Designing a minibinder against a bacterial transcriptional activator domain

The target is a bacterial transcriptional activator domain-containing protein from Acidobacteriota.

Target sequence: MVAAILRQVVGRESESQADNALVSAFRSQIVRALGEGRWRFADHFCDKLLAEEPRNLEAWLLKGHLAWRHFHDTQAALNCFQRVVILGGFESSNEYVARARNSLAQLLEQLS

Starting binder: VFFLLFFSKKELAKIYYEVVKIRIEQYEKKKKEKGDEDDDEEEDEALEVLDKIANLFIFLVKNN

The predicted pose of the binder on its target:
């Protein structure tokens, strides 16, 4: 259950940081929205998460995929994937950066 | 109203989750009653409400 998962995550983390609580709550809403196919709601919650944690690579990557696959907004998708690479470093071994590089390559090939 | 400031961050997160769930369910019911028209206005209204709820939650967590 998403509620049970949220409770476990909050219980494991230190309760001294308000930003951790906010990010965790928005992540839970993102997960629910995605599971229900509510792409615009998921995108909204990503924006709230990024307002609290602007360098969150996972949220930027997700926004890129939402734009590309569900909103059909190629420019927004490019901007989001580029943000992941800029923030994480192009040569990073980070899994989100690697996914963003692959998505950028595919998307740029489609445009050419 | 002010009594929400007495809740812990964990309790506030649970309340937020349930309130969002209820508002999304109300949106779904309303959209179904309109004959399943794909109208962005209804979705835009729901997102405005969710934004206000999120901002209240942020305020409560940061001032708790």
């Amino acid at each position: 259950m998403v509620a049970a998962i949220l409770r476990q995550v909050v219980g494991r983390e230190s309760e001294s940081q308000a930003d951790n609580a906010l990010v965790s709550a928005f992540r839970s809403q993102i997960v629910r929205a995605l599971g229900e196919g509510r792409w615009r709601f998921a995108d909204h919650f990503c924006d709230k998460l990024l307002a609290e944690e602007p360098r969150n690579l996972e949220a930027w990557l997700l926004k890129g995929h939402l734009a590309w696959r569900h909103f059909h907004d190629t420019q927004a998708a490019l901007n989001c994937f580029q943000r992941v690479v800029i923030l994480g470093g192009f040569e990073s071994s980070n899994e989100y950066v690697a996914r963003a590089r692959n998505s950028l390559a595919q998307l740029l090939e489609q445009l050419s | 109203v002010f009594f929400l400031l007495f809740f812990s961050k964990k309790e506030l997160a649970k309340i937020y989750y349930e309130v969002v769930k209820i508002r999304i369910e109300q949106y779904e019911k309303k959209k179904k009653e309109k004959g399943d028209e794909d109208d962005d206005e209804e979705e835009d209204e729901a997102l405005e409400v969710l934004d206000k709820i999120a901002n209240l939650f942020i305020f409560l967590v940061k001032n708790n």

Every structure and binding outcome here is computed rather than measured.

1. Problem: In helix 3 of the starting binder, E43 touches the target's R40 and F41, forming a salt bridge with R40. Classify the predicted effect of E43R on binding as increased, decreased or unchanged. Solution: Decreased. The variant has no reliable pose, probably because a positive charge now faces R40. The starting design remains the current lead.

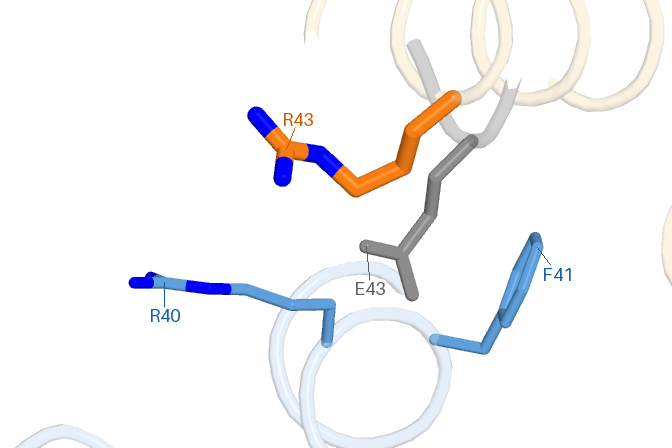
E43R near the target's R40 and F41, with the old side chain gray, the new one orange and target residues blue. Here and below, any dashes link polar atoms that lie close in one sampled model; a bond that most other predictions lack is treated as absent in the text.

2. Problem: Y16, in binder helix 2, rests against the target's A25, F26 and Q29. Rate Y16F for predicted binding: helps, hurts or neutral? Solution: It helps greatly, and this variant becomes the current lead. F16 keeps the same partners, while the binder's V20 gains the target's F45 and its L50 gains F41. Shedding a hydroxyl that is costly to bury may let the helices settle closer.

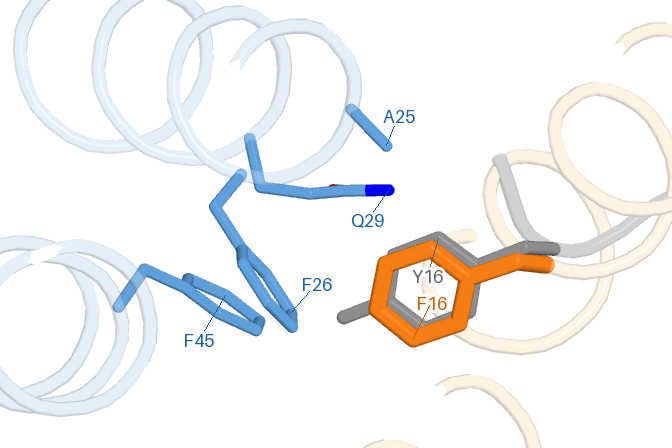
Y16F with the target's A25, F26, Q29 and F45.

3. Problem: The binder's V61, in helix 3, contacts the target's A18 and L22. How would V61I change the modelled interaction? Solution: It would weaken it, so V61 stays. I61 keeps L22 but loses A18, suggesting that the extra carbon fits poorly here.

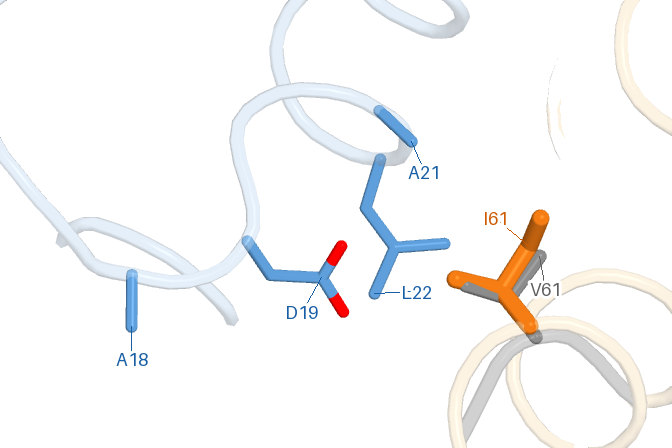
V61I with the target's A18, D19, A21 and L22.

4. Problem: In binder helix 2, A13 grazes the target's A25, and I24 lies against R38 and F41. Do A13L and I24M together weaken predicted binding? Solution: Yes, severely, and neither is kept. No convincing complex emerges. Leucine may crowd A25, or flexible methionine may fit less well than isoleucine, but the pair cannot be separated.

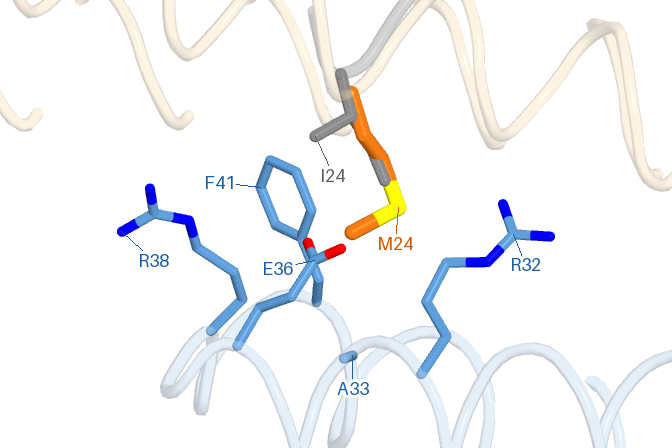
I24M with the target's R32, A33, E36, R38 and F41.

5. Problem: The binder's E43 pairs with the target's R40 and touches F41. Is E43V a neutral change for predicted binding? Solution: No, it is highly detrimental, and E43 stays. The pose becomes uncertain. Both valine and arginine give up the salt bridge, so the negative charge probably matters, though that does not explain why valine fares worse.

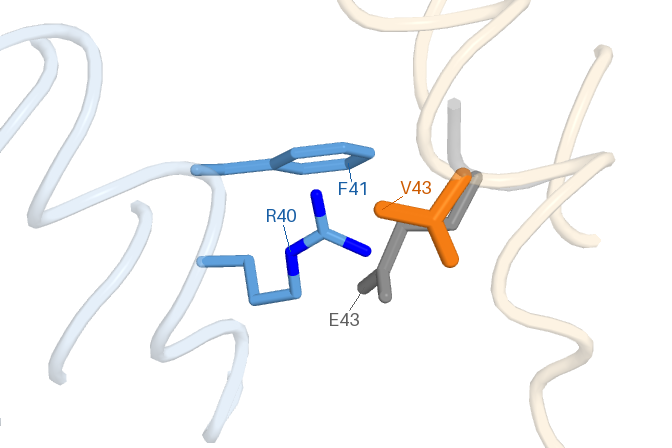
E43V with the target's R40 and F41.

6. Problem: I58, in binder helix 3, nestles against the target's L22 and F26. Is predicted binding increased, decreased or unchanged by I58D? Solution: Decreased, so the current lead stands. D58 keeps L22, loses F26 and sits near the target's negative E52. Elsewhere, binder L50 gains target F45, and binder E28 nears the like-charged E36. An acid probably suits this oily patch poorly.

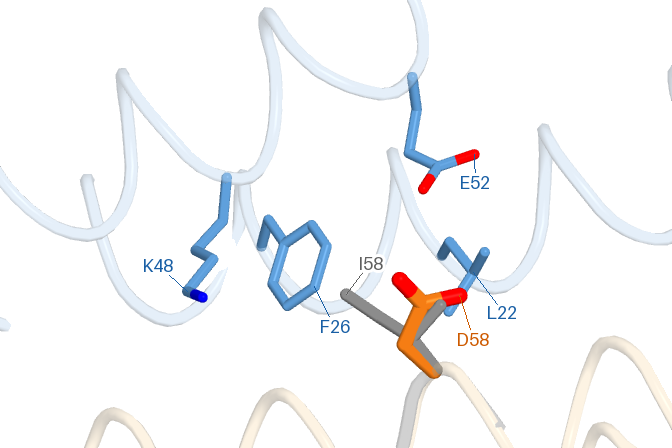
I58D with the target's L22, F26, K48 and E52.

7. Problem: N55, in binder helix 3, hydrogen-bonds to the target's K48. Does N55K help, hurt or leave binding alone in the prediction? Solution: It hurts, and N55 stays. K55 only brushes K48, although binder L50 gains target F45. The likely cost is replacing a hydrogen-bond acceptor with another positive charge.

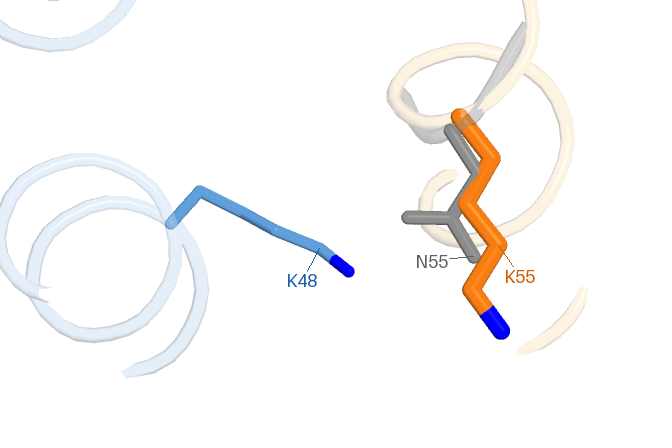
N55K with the target's K48.

8. Problem: The binder's L47, in helix 3, sits among the target's R40, F41 and H44. How would L47M change the computed interaction? Solution: It would weaken it greatly, so L47 stays. The variant finds no dependable placement. Both residues are hydrophobic, so leucine's branched shape may be what this site needs.

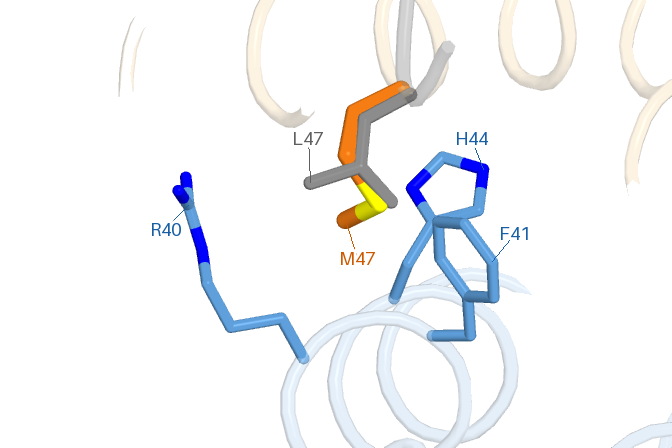
L47M with the target's R40, F41 and H44.

9. Problem: The binder's I58 covers the target's L22 and F26. Does I58L weaken predicted binding? Solution: Yes, sharply, and it is discarded. No trustworthy pose remains. Leucine differs only in where it branches, which suggests that shape matters as well as hydrophobicity. The contacts do not explain why it does worse than aspartate.

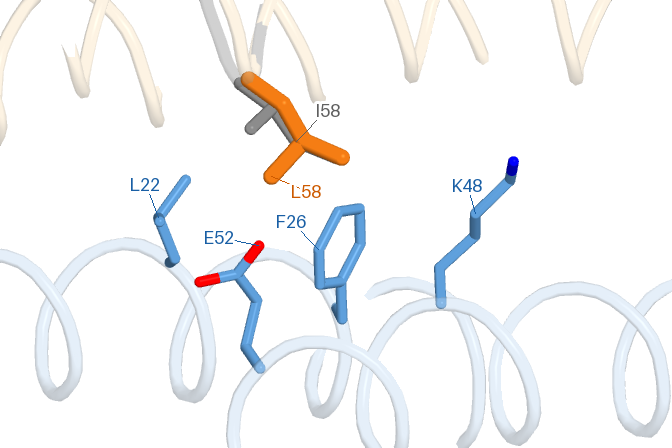
I58L with the target's L22, F26, K48 and E52.

10. Problem: The binder's F16 meets the target's A25, F26 and Q29. Is F16L expected to be neutral for binding? Solution: No, it is very detrimental, and F16 stays. The complex cannot be modelled with confidence. Since tyrosine works here and phenylalanine works better, the site seems to favor a flat, nonpolar ring.

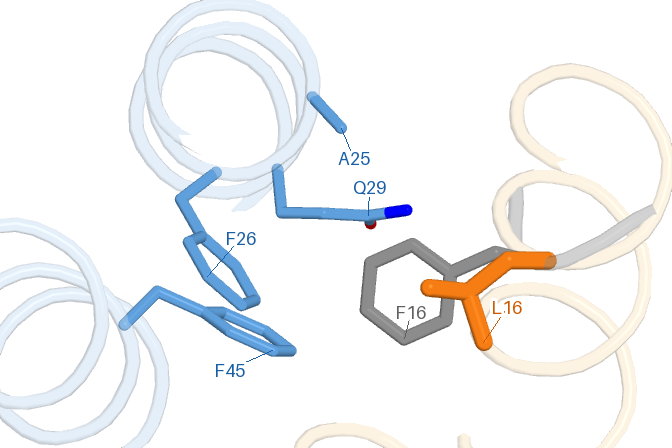
F16L laid onto the earlier design's pose, with the target's A25, F26, Q29 and F45.

11. Problem: Y17, in binder helix 2, leans on the target's R32 and shares a backbone hydrogen bond with it. Classify the predicted effect of Y17F on binding: increased, decreased or unchanged? Solution: Greatly decreased, so the current lead is retained. The binder has no well-defined pose. Only the hydroxyl is removed, suggesting that a polar group is needed beside R32.

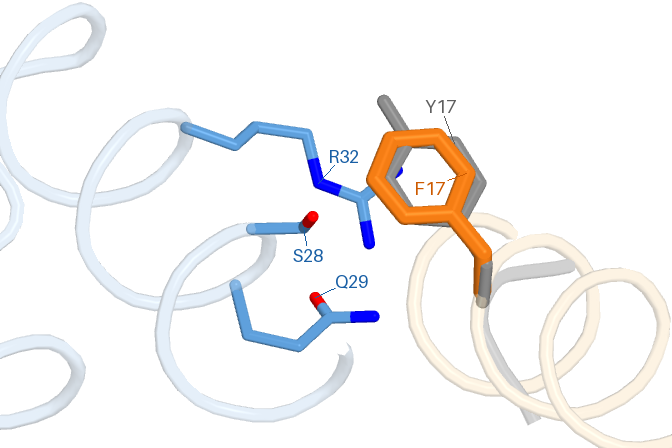
Y17F with the target's S28, Q29 and R32.

12. Problem: A54, in binder helix 3, touches the target's F26 and K48. Rate A54S for predicted binding: helps, hurts or neutral? Solution: It helps a great deal and joins the current lead. S54 keeps both partners, while binder F16 loses target A25. These contacts do not explain the gain, though a small hydroxyl may suit the nearby polar H44 and K48 of the target.

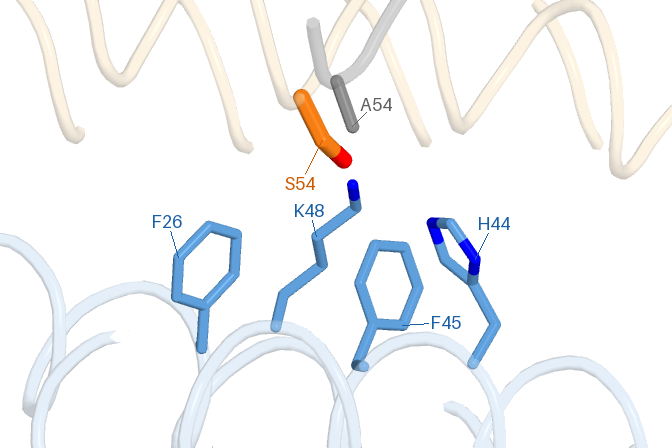
A54S with the target's F26, H44, F45 and K48.

13. Problem: The binder's E28, in helix 2, lies along the target's loop residue R38 and forms a salt bridge with it. How would E28W change the predicted interaction? Solution: It would weaken it drastically, so E28 stays. No credible pose is found. Tryptophan can stack on arginine, but here that apparently cannot replace the charge pair.

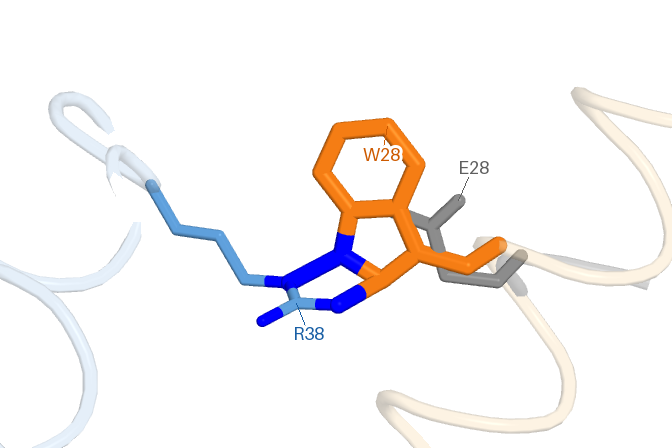
E28W with the target's R38.

14. Problem: V20, in binder helix 2, contacts the target's Q29 and F45. Does V20Y weaken modelled binding? Solution: Yes, greatly, and V20 stays. Y20 keeps both partners, but binder F16 loses target F26 and Q29, and binder Y17 loses S28. The binder's K21 now touches R32, while its E28 and K31 approach the target's like-charged E36 and R38, respectively. The bulky ring probably shifts helix 2 out of place.

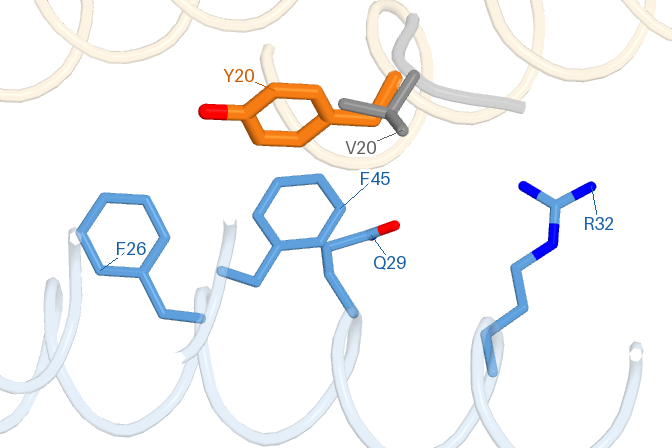
V20Y with the target's F26, Q29, R32 and F45.

15. Problem: The binder's Y17 touches the target's S28 and R32, with a backbone hydrogen bond to R32, and its I24 touches R38 and F41. Are Y17D and I24T together neutral for predicted binding? Solution: No, they are beneficial, and both enter the current lead. D17 forms a salt bridge with R32 and a hydrogen bond to Q29, while T24 keeps isoleucine's partners. The binder's F16, A46 and L50 gain the target's A25, F41 and F45, respectively. The new polar pairing is a plausible cause, but neither substitution is tested alone.

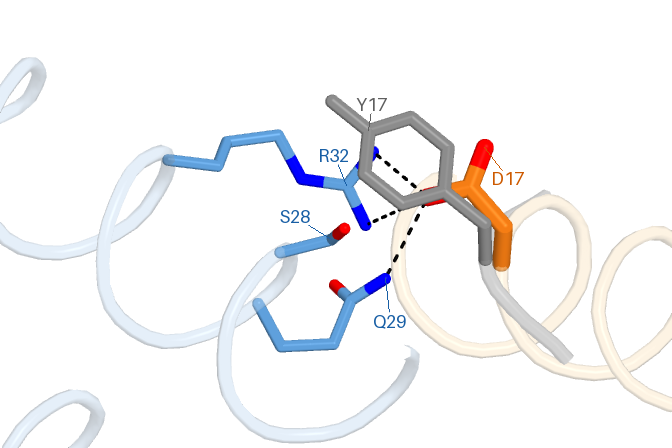
Y17D with the target's S28, Q29 and R32.

16. Problem: D51, in binder helix 3, rests on the target's H44 and forms a salt bridge with K48. Is computed binding increased, decreased or unchanged by D51E? Solution: Essentially unchanged, so D51 stays. E51 keeps both interactions, and binder L50 gains target H44. Either acid seems able to reach the flexible lysine.

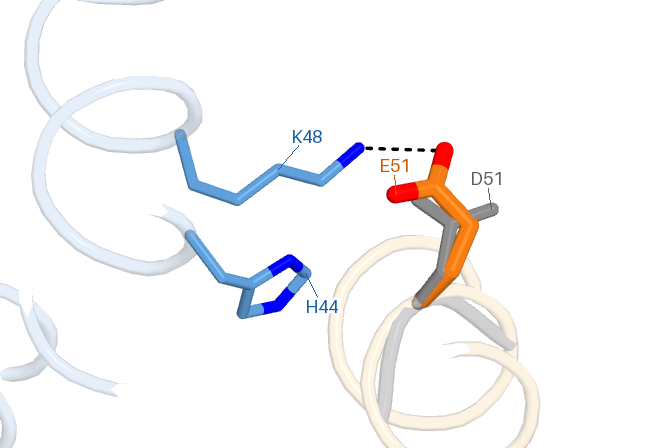
D51E with the target's H44 and K48.

17. Problem: The binder's A13 just skims the target's A25, while D51 engages H44 and K48. Rate A13V with D51E for predicted binding: helps, hurts or neutral? Solution: About neutral, and neither is kept. V13 now packs against A25, and E51 preserves the aspartate's interactions. Binder L50 gains target H44, but binder K9 loses A21. Since D51E alone changes little, valine appears tolerated without adding much.

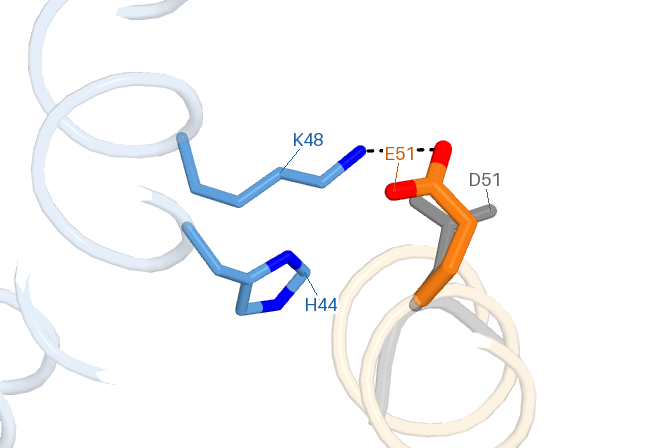
D51E with the target's H44 and K48.

The best design overall is variant 15, carrying Y16F, Y17D, I24T and A54S. It has a confidently modelled interface and is predicted to bind far better than the start.

Final binder: VFFLLFFSKKELAKIFDEVVKIRTEQYEKKKKEKGDEDDDEEEDEALEVLDKISNLFIFLVKNN

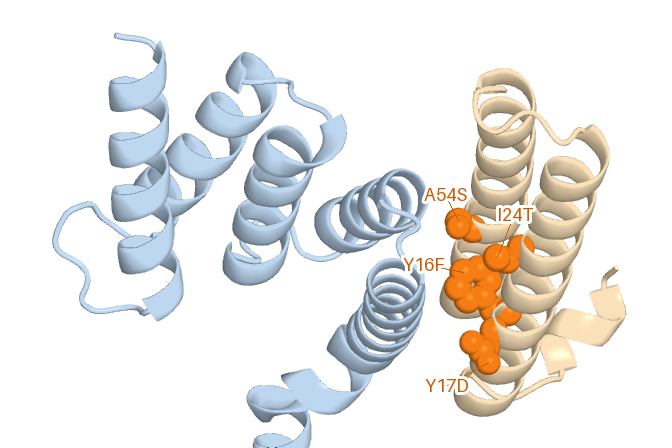
The final complex, with the target pale blue, the binder pale orange and side chains that differ from the start as orange spheres.

What does this target want? The predictions favor closely fitted hydrophobic side chains on binder helices 2 and 3. These are phenylalanine at 16 against the target's A25, F26 and Q29, valine at 20 against Q29 and F45, leucine at 47 against R40, F41 and H44, isoleucine at 58 against L22 and F26, and valine at 61 against A18 and L22. The binder's Y27, L50 and F57 add packing, though they are never varied.

Around this core, the predictions favor acids facing the target's positive residues: binder E28 with R38, E43 with R40, either acid at 51 with K48, and D17 with R32, the last tested only alongside T24. Near the target's K48 they favor neutral polar side chains, namely N55 and the small S54, which also hydrogen-bonds to the target's H44 in the final model.

They disfavor positive charges at binder positions 43 and 55, an acid at 58, extra bulk at 20 or 61, and purely nonpolar replacements at 17 or 43. Even conservative hydrophobic substitutions at 16, 47 and 58 can be predicted to cost a great deal, so shape deserves as much care as chemistry.